The target is a pyridoxamine 5'-phosphate oxidase-related FMN-binding protein from Herpetosiphonaceae.

Target sequence: MMRILAPAEALALLDELSVLRIAGFDQARSASYAVPLAFVRRDQCLLIAIRATGRLAQLLQQQPQGWCIEADQINPDWTFRSVVAQASAQPLADPHIALVALAERYGRNWPQWRPNAPIQAFSLELAAIQGRHKS

Starting binder sequence: MREYTMEEVENYPGARLVEAIVENEKGEIIETYLALVGDKVYQYDDEAKVFKVIKDPLKAMLIRAFLLQ

Predicted starting complex, target first:
């Protein structure tokens, strides 16, 4: 039996899902782009910290709009929960805010960057959130 | 199953190699290397001088995310 989640339920579900995918169109390469992403939810935003020299950071700066995020949990009996939303990126001036939040959420399962690593942090503002639960 | 040396990872096409700070099984904070080689993720074992596969599925998923961003 499948149920469509209320928007508030879908937001809360993100706190129970460990990794999401962020996807968008890379205009310079004329290709779809998608990568897994660790995150921490704060209200209707997701905090992330990523390598400043990586492609995702470049794309989020050049194309802050038009992103989609997806996260799911699929069980062996094929029950599942999933969330999809639109996302837009806003740079955070202080990456430390996101780095601390990620460390608190994931604990020892999430590594830390070296102190002098070039890191950028973003807040991903979510819109049009859709959640589903098949029981 | 395969363990890679540092040189093998550095020369593997498409591999990702990142310095990172992790907590080991003894609770100690150590500097190490993490790598994505093929479809698997690895942590460098400084005593064995090879990258060993990260087998725990949840940790592997998070380390993959760390390496791919």
């Amino acid at each position: 039996m499948m149920r469509i989640l209320a928007p508030a339920e879908a937001l809360a579900l993100l706190d129970e899902l460990s990794v999401l995918r962020i996807a968008g169109f890379d205009q310079a390469r004329s290709a779809s782009y998608a990568v897994p992403l660790a995150f921490v939810r704060r209200d209707q935003c997701l905090l992330i910290a990523i390598r400043a020299t990586g492609r995702l950071a470049q794309l989020l700066q050049q194309q802050p709009q038009g992103w989609c995020i997806e996260a799911d949990q699929i069980n062996p009996d094929w029950t599942f929960r999933s969330v999809v939303a639109q996302a837009s990126a806003q740079p955070l001036a202080d990456p430390h805010i996101a780095l601390v939040a990620l460390a608190e959420r994931y604990g020892r399962n999430w590594p830390q960057w070296r102190p002098n690593a070039p890191i950028q942090a973003f807040s991903l503002e979510l819109a049009a959130i859709q959640g589903r639960h098949k029981s | 199953m395969r363990e890679y040396t540092m040189e093998e990872v550095e020369n593997y096409p498409g591999a990702r190699l990142v310095e990172a700070i992790v907590e080991n099984e003894k609770g100690e904070i150590i500097e190490t290397y993490l790598a994505l080689v093929g479809d698997k993720v690895y942590q460098y074992d400084d005593e064995a001088k090879v990258f060993k596969v990260i087998k725990d599925p949840l940790k592997a998923m998070l380390i993959r995310a760390f390496l791919l961003q």

Every structure and binding effect described here is inferred by computation, not observed in an experiment.

What happens when Phe66Ile is made in the binder's second helix? The swap is predicted to impair binding severely. Phe66 lies against target loop residues Trp110, Pro111, Gln112 and Trp113, whereas the isoleucine variant cannot be placed reliably. A smaller, branched side chain probably cannot replace the broad ring. The starting design remains the parent sequence, the best so far and the basis for the next step.

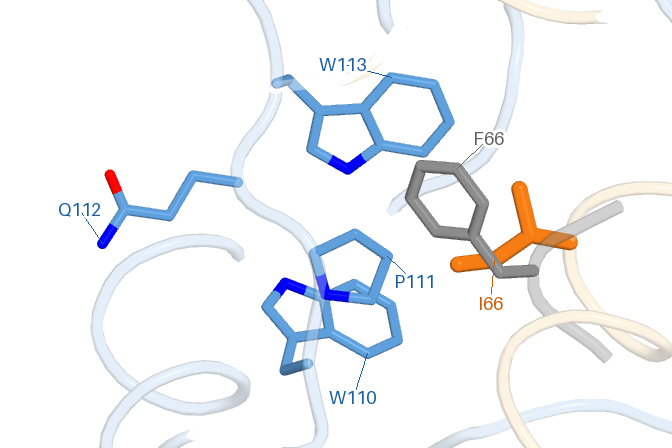
Phe66Ile is shown near target Trp110, Pro111, Gln112 and Trp113, with the old side chain gray, the new one orange and target residues blue. The close-ups each come from a single predicted structure, whose polar contacts are dashed; the text counts only contacts that most of the models share.

How does Val18Ala, in the binder's first strand, fare? Predicted binding is essentially unchanged. Valine only grazes target Arg51 and Trp113, and alanine still grazes Arg51, so little seems to be at stake. Val18 stays.

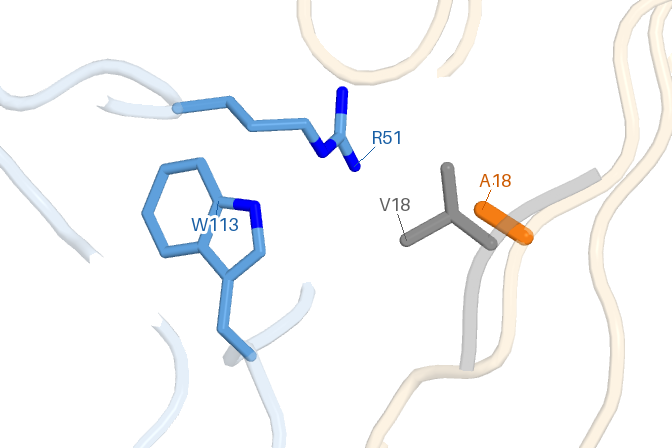
Val18Ala is shown beside target Arg51 and Trp113.

What does Leu62Asp do in the second helix? It underperforms badly in silico and is dropped. The leucine nestles against target Val19, Tyr106, Asn109 and Trp110, but with aspartate no dependable complex emerges. Burying a negative charge among these largely nonpolar neighbors is likely to be costly.

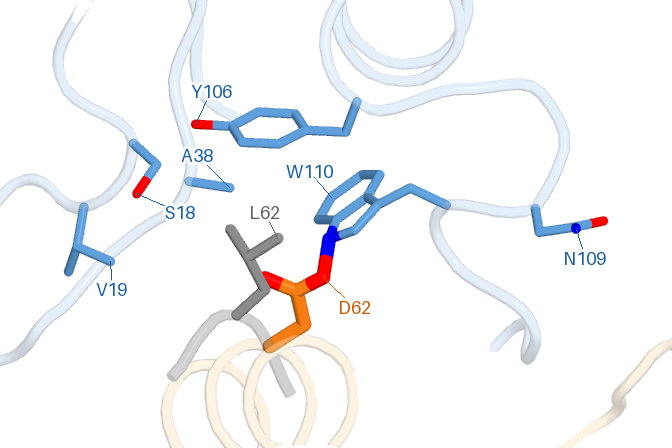
Leu62Asp is shown with target Val19, Tyr106, Asn109 and Trp110.

What if the binder takes Glu19Trp in the first strand and Met61Trp in the second helix? The pair is predicted to impair binding and is not kept. Trp61 extends methionine's contact with target Val19 to Leu20, Pro36 and Leu37, but Trp19 gives up a salt bridge to target Arg114. Other contacts shift, with binder Phe66 leaving target Trp110. The lost charge pair may outweigh the added surface, though this step cannot separate the swaps.

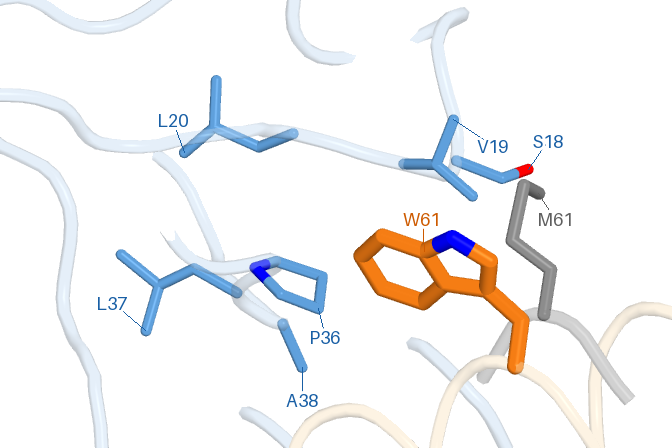
Met61Trp is shown near target Val19, Leu20, Pro36 and Leu37.

How does the binder respond to Phe66Tyr? It underperforms the parent sequence in silico, so phenylalanine stays. Tyrosine keeps target Trp113 and adds Arg51, but no longer sits closely against Trp110, Pro111 or Gln112. Binder Glu19 also loses its salt bridge. The added hydroxyl may push the ring toward more polar surroundings.

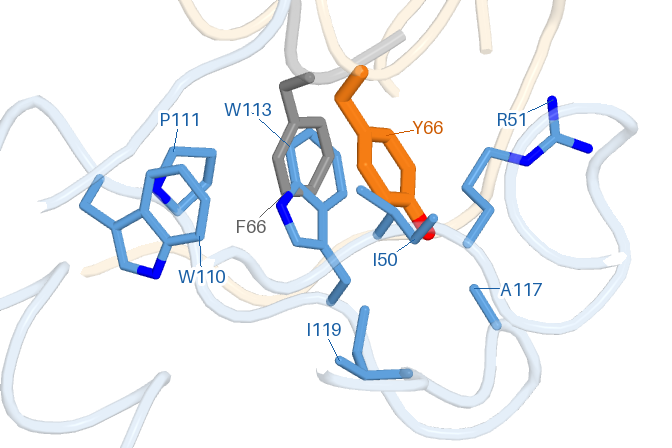
Phe66Tyr is shown among target Arg51, Trp110, Pro111 and Trp113.

What comes of Glu19Asp, which shortens the binder's side chain but keeps its charge? It is predicted to impair binding and is set aside. Aspartate meets target Asn116 instead of pairing with Arg114, and binder Leu62 loses target Val19 and Trp110. The salt bridge appears to need glutamate's reach.

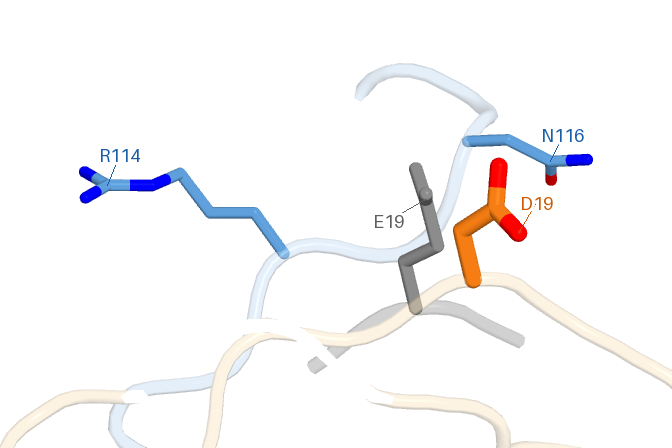
Glu19Asp is shown with target Arg114 and Asn116.

What about Lys59Tyr together with Phe66Tyr, both in the second helix? This variant underperforms by a wide margin in silico and is discarded. Lys59 had only brushed target Arg108 and Asn109, while Phe66 covered the adjoining loop. The new complex is too uncertain to interpret, but Phe66Tyr alone cost less, suggesting that Lys59Tyr adds to the harm.

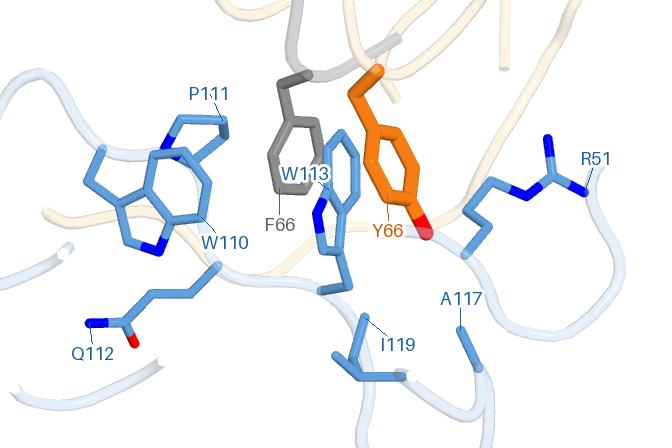
Phe66Tyr is shown beside target Arg51 and Trp110 through Trp113.

What is the effect of Ala65Ile in the same helix? It is predicted to improve binding. Alanine touches target Pro36 and Leu37, and isoleucine holds these while reaching Val19 and Trp110. The larger side chain probably fills spare hydrophobic space, making up for binder Leu62 and Leu68 letting go of target Val19 and Pro36, respectively. Ile65 enters the parent sequence.

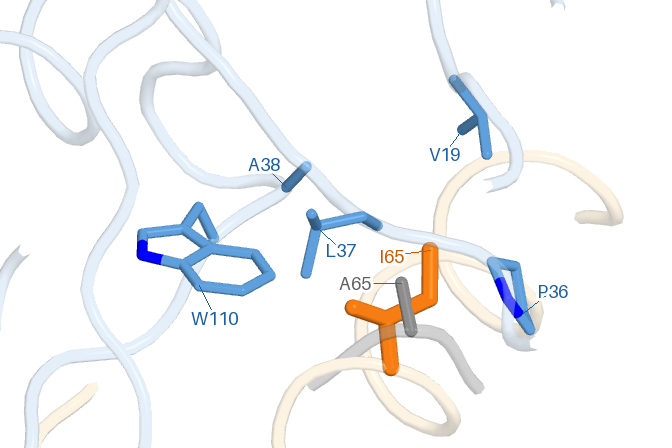
Ala65Ile is shown among target Val19, Pro36, Leu37, Ala38 and Trp110.

With Ile65 in place, what does Val18Ala do? This time it outperforms the parent sequence in silico and is carried forward. Neither side chain makes lasting contact with the target, and binder Gln69 loses target Ile50, so the contacts do not explain the gain. A swap's outcome can differ between backgrounds.

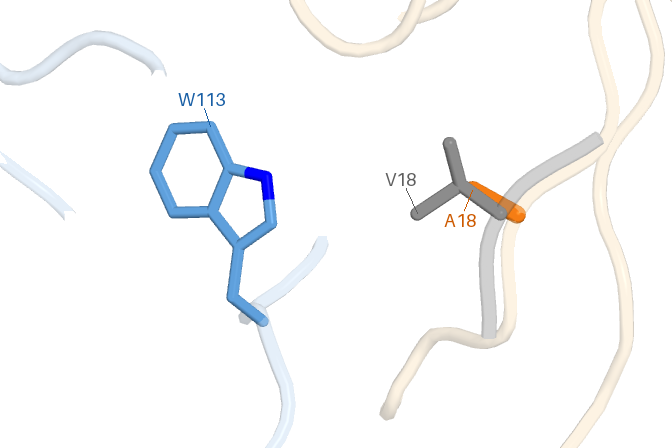
Val18Ala is shown near target Trp113.

Where do Lys59Phe and Ile65Ala together leave the binder? They are predicted to impair binding greatly, and neither is kept. Position 59 rests on target Asn109 either way, but alanine at 65 gives up target Val19 and Trp110. Binder Leu62 also loses Trp110, and Gln69 loses a backbone hydrogen bond to target Arg51. Undoing the hydrophobic fit at 65 plausibly contributes, though Phe59 may share the blame.

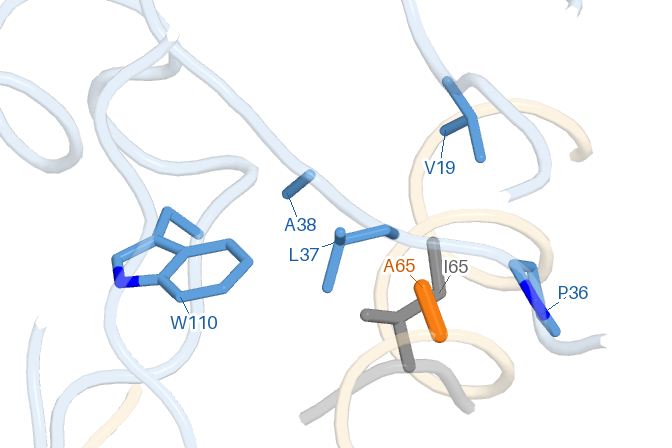
Ile65Ala is shown with target Val19, Pro36, Leu37 and Trp110.

Does Ile63Val, in the second helix, change anything? The variant runs about level with the parent sequence in silico and is not adopted. Both side chains lean on target Pro111, so the extra carbon seems dispensable. Binder Glu31 gains a salt bridge to target Arg114 and Gln69 regains target Ile50, without evident benefit.

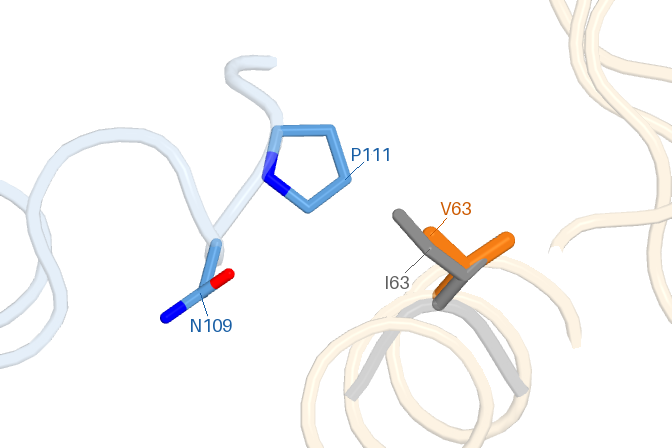
Ile63Val is shown beside target Asn109 and Pro111.

What follows from combining Glu25Tyr, in a binder loop, with Phe66Asn? The step is predicted to impair binding sharply and is rejected. Glu25 had only skimmed target Arg108, whereas Phe66 lay along Trp110 through Trp113, and the variant has no trustworthy placement. Trading that ring for a small polar group is the likelier cause, given the other swaps at 66, although it is not tested alone.

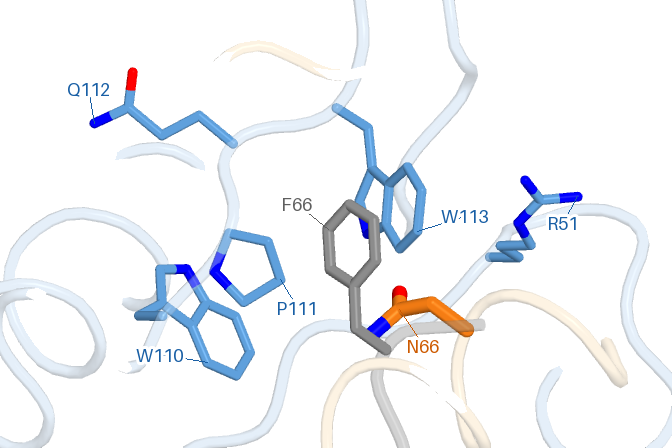
Phe66Asn is shown near target Arg51 and Trp110 through Trp113.

How does Leu58Glu, early in the second helix, turn out? It outperforms in silico and joins the parent sequence. Leucine lightly touches target Ser18 and Asn109, and glutamate only Asn109, so a polar residue may suit this rim position better. Farther along, binder Ile65 gains target Ala38 and binder Leu68 regains target Pro36. Binder Gln69 trades target Val35 and Arg51 for a hydrogen bond to the backbone of Ala38.

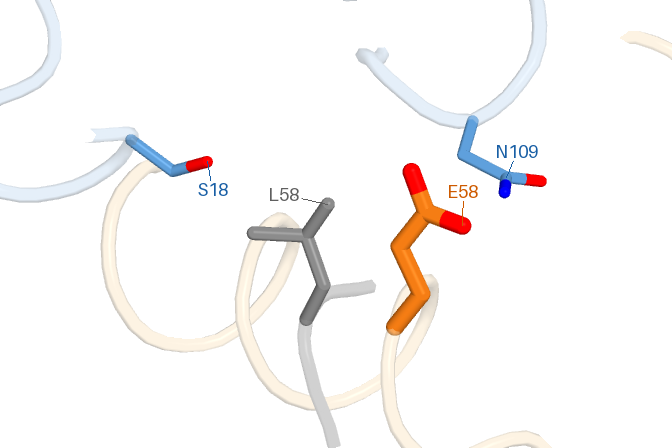
Leu58Glu is shown with target Ser18 and Asn109.

What does Asp56Asn do in the loop before that helix? It underperforms drastically in silico, so aspartate stays. Asp56 scarcely reaches target Asn109, and the variant yields no reliable complex, leaving the loss unexplained by contacts. Aspartate often stabilizes the start of a helix, so its role may lie within the binder.

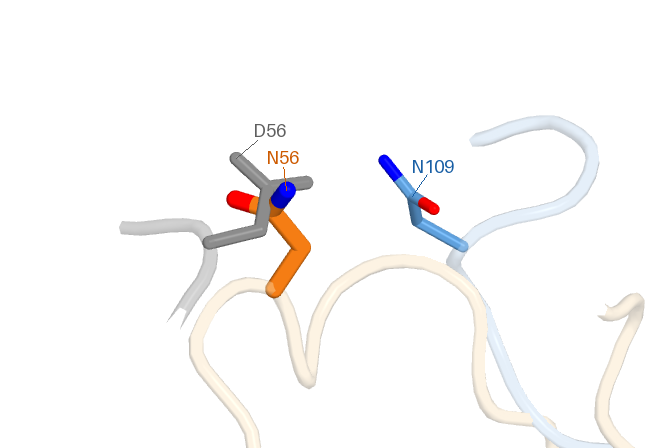
Asp56Asn is shown near target Asn109, with the variant overlaid on the parent's pose.

What happens when Ile29Lys, in the second strand, accompanies Ile63Val? Together they are predicted to improve binding, and both enter the parent sequence. Lys29 just reaches target Gln112, where isoleucine had no consistent contact, while Val63 eases away from target Pro111. These faint contacts explain little. Ile63Val was neutral earlier, which hints at a benefit from lysine, but the background has since changed.

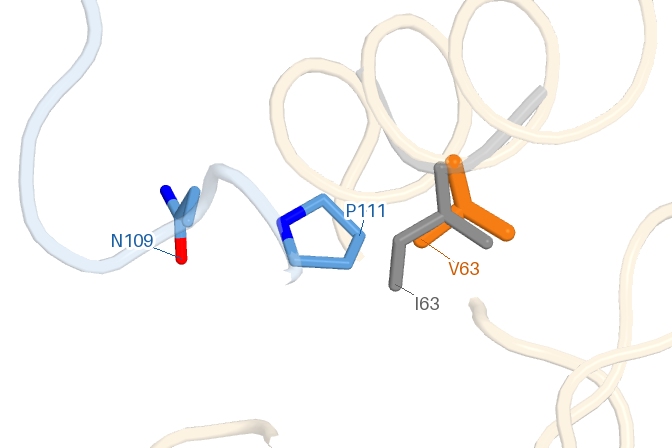
Ile63Val is shown next to target Asn109 and Pro111.

How do Ala18Glu and Gly27Gln, in the binder's first and second strands, perform? Predicted binding hardly moves, and the parent sequence stands. Where alanine grazed target Arg51, Glu18 forms a salt bridge with it and lies against Trp113. Gln27 newly brushes target Arg108. An exposed salt bridge may only repay the cost of shedding water, or the swaps may offset each other.

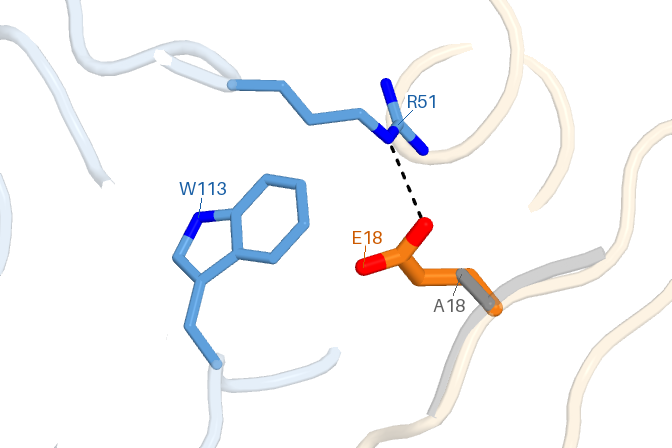
Ala18Glu is shown with target Arg51 and Trp113.

What is the result of Leu62Val in the second helix? It underperforms in silico, and leucine is retained. Valine keeps target Asn109 and Trp110 but loses Tyr106, while binder Ile65 slips off target Pro36. As with aspartate, the side chain is shorter, suggesting that this site rewards reach as well as nonpolar character.

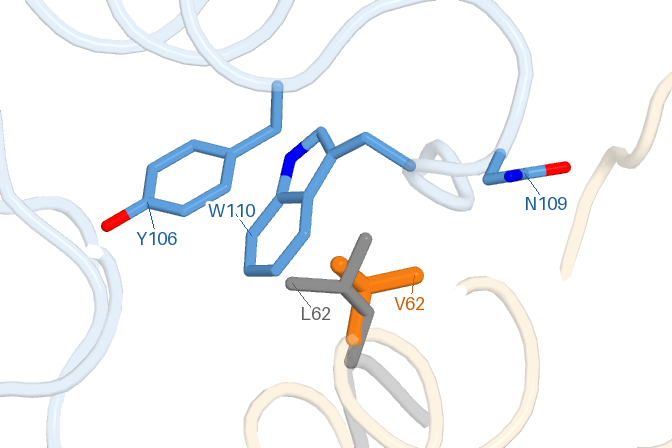
Leu62Val is shown among target Tyr106, Asn109 and Trp110.

The best design overall carries Val18Ala, Ile29Lys, Leu58Glu, Ile63Val and Ala65Ile. It far outperforms the starting binder in silico, and its interface is modelled with confidence.

Final binder sequence: MREYTMEEVENYPGARLAEAIVENEKGEKIETYLALVGDKVYQYDDEAKVFKVIKDPEKAMLVRIFLLQ

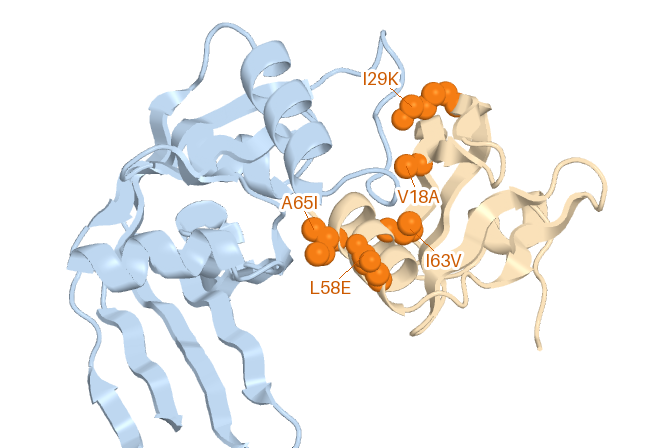
The whole final complex is shown with the target pale blue, the binder pale orange and side chains that differ from the start as orange spheres.

Against this target, the predictions favor a nonpolar face on the binder's second helix. They prefer phenylalanine at 66 against target Trp110 through Trp113, leucine at 62 against target Tyr106, Asn109 and Trp110, and isoleucine at 65 spanning target Val19, Pro36 through Ala38, and Trp110. Binder Met61 and Leu68 flank this patch, and Gln69 hydrogen bonds to the target backbone at Ala38 and Ala49.

On the binder's strands, the predictions favor glutamate at 19, long enough to pair with target Arg114. Binder Glu31 shares that arginine, and Ile21 makes a backbone hydrogen bond with target Gln112, though neither was varied. At the binder's rim, they favor glutamate at 58 and aspartate at 56, and accommodate lysine at 29 and 59. They argue against shortening or charging Leu62, shrinking Phe66 or giving it a hydroxyl, shortening Glu19 and neutralizing Asp56.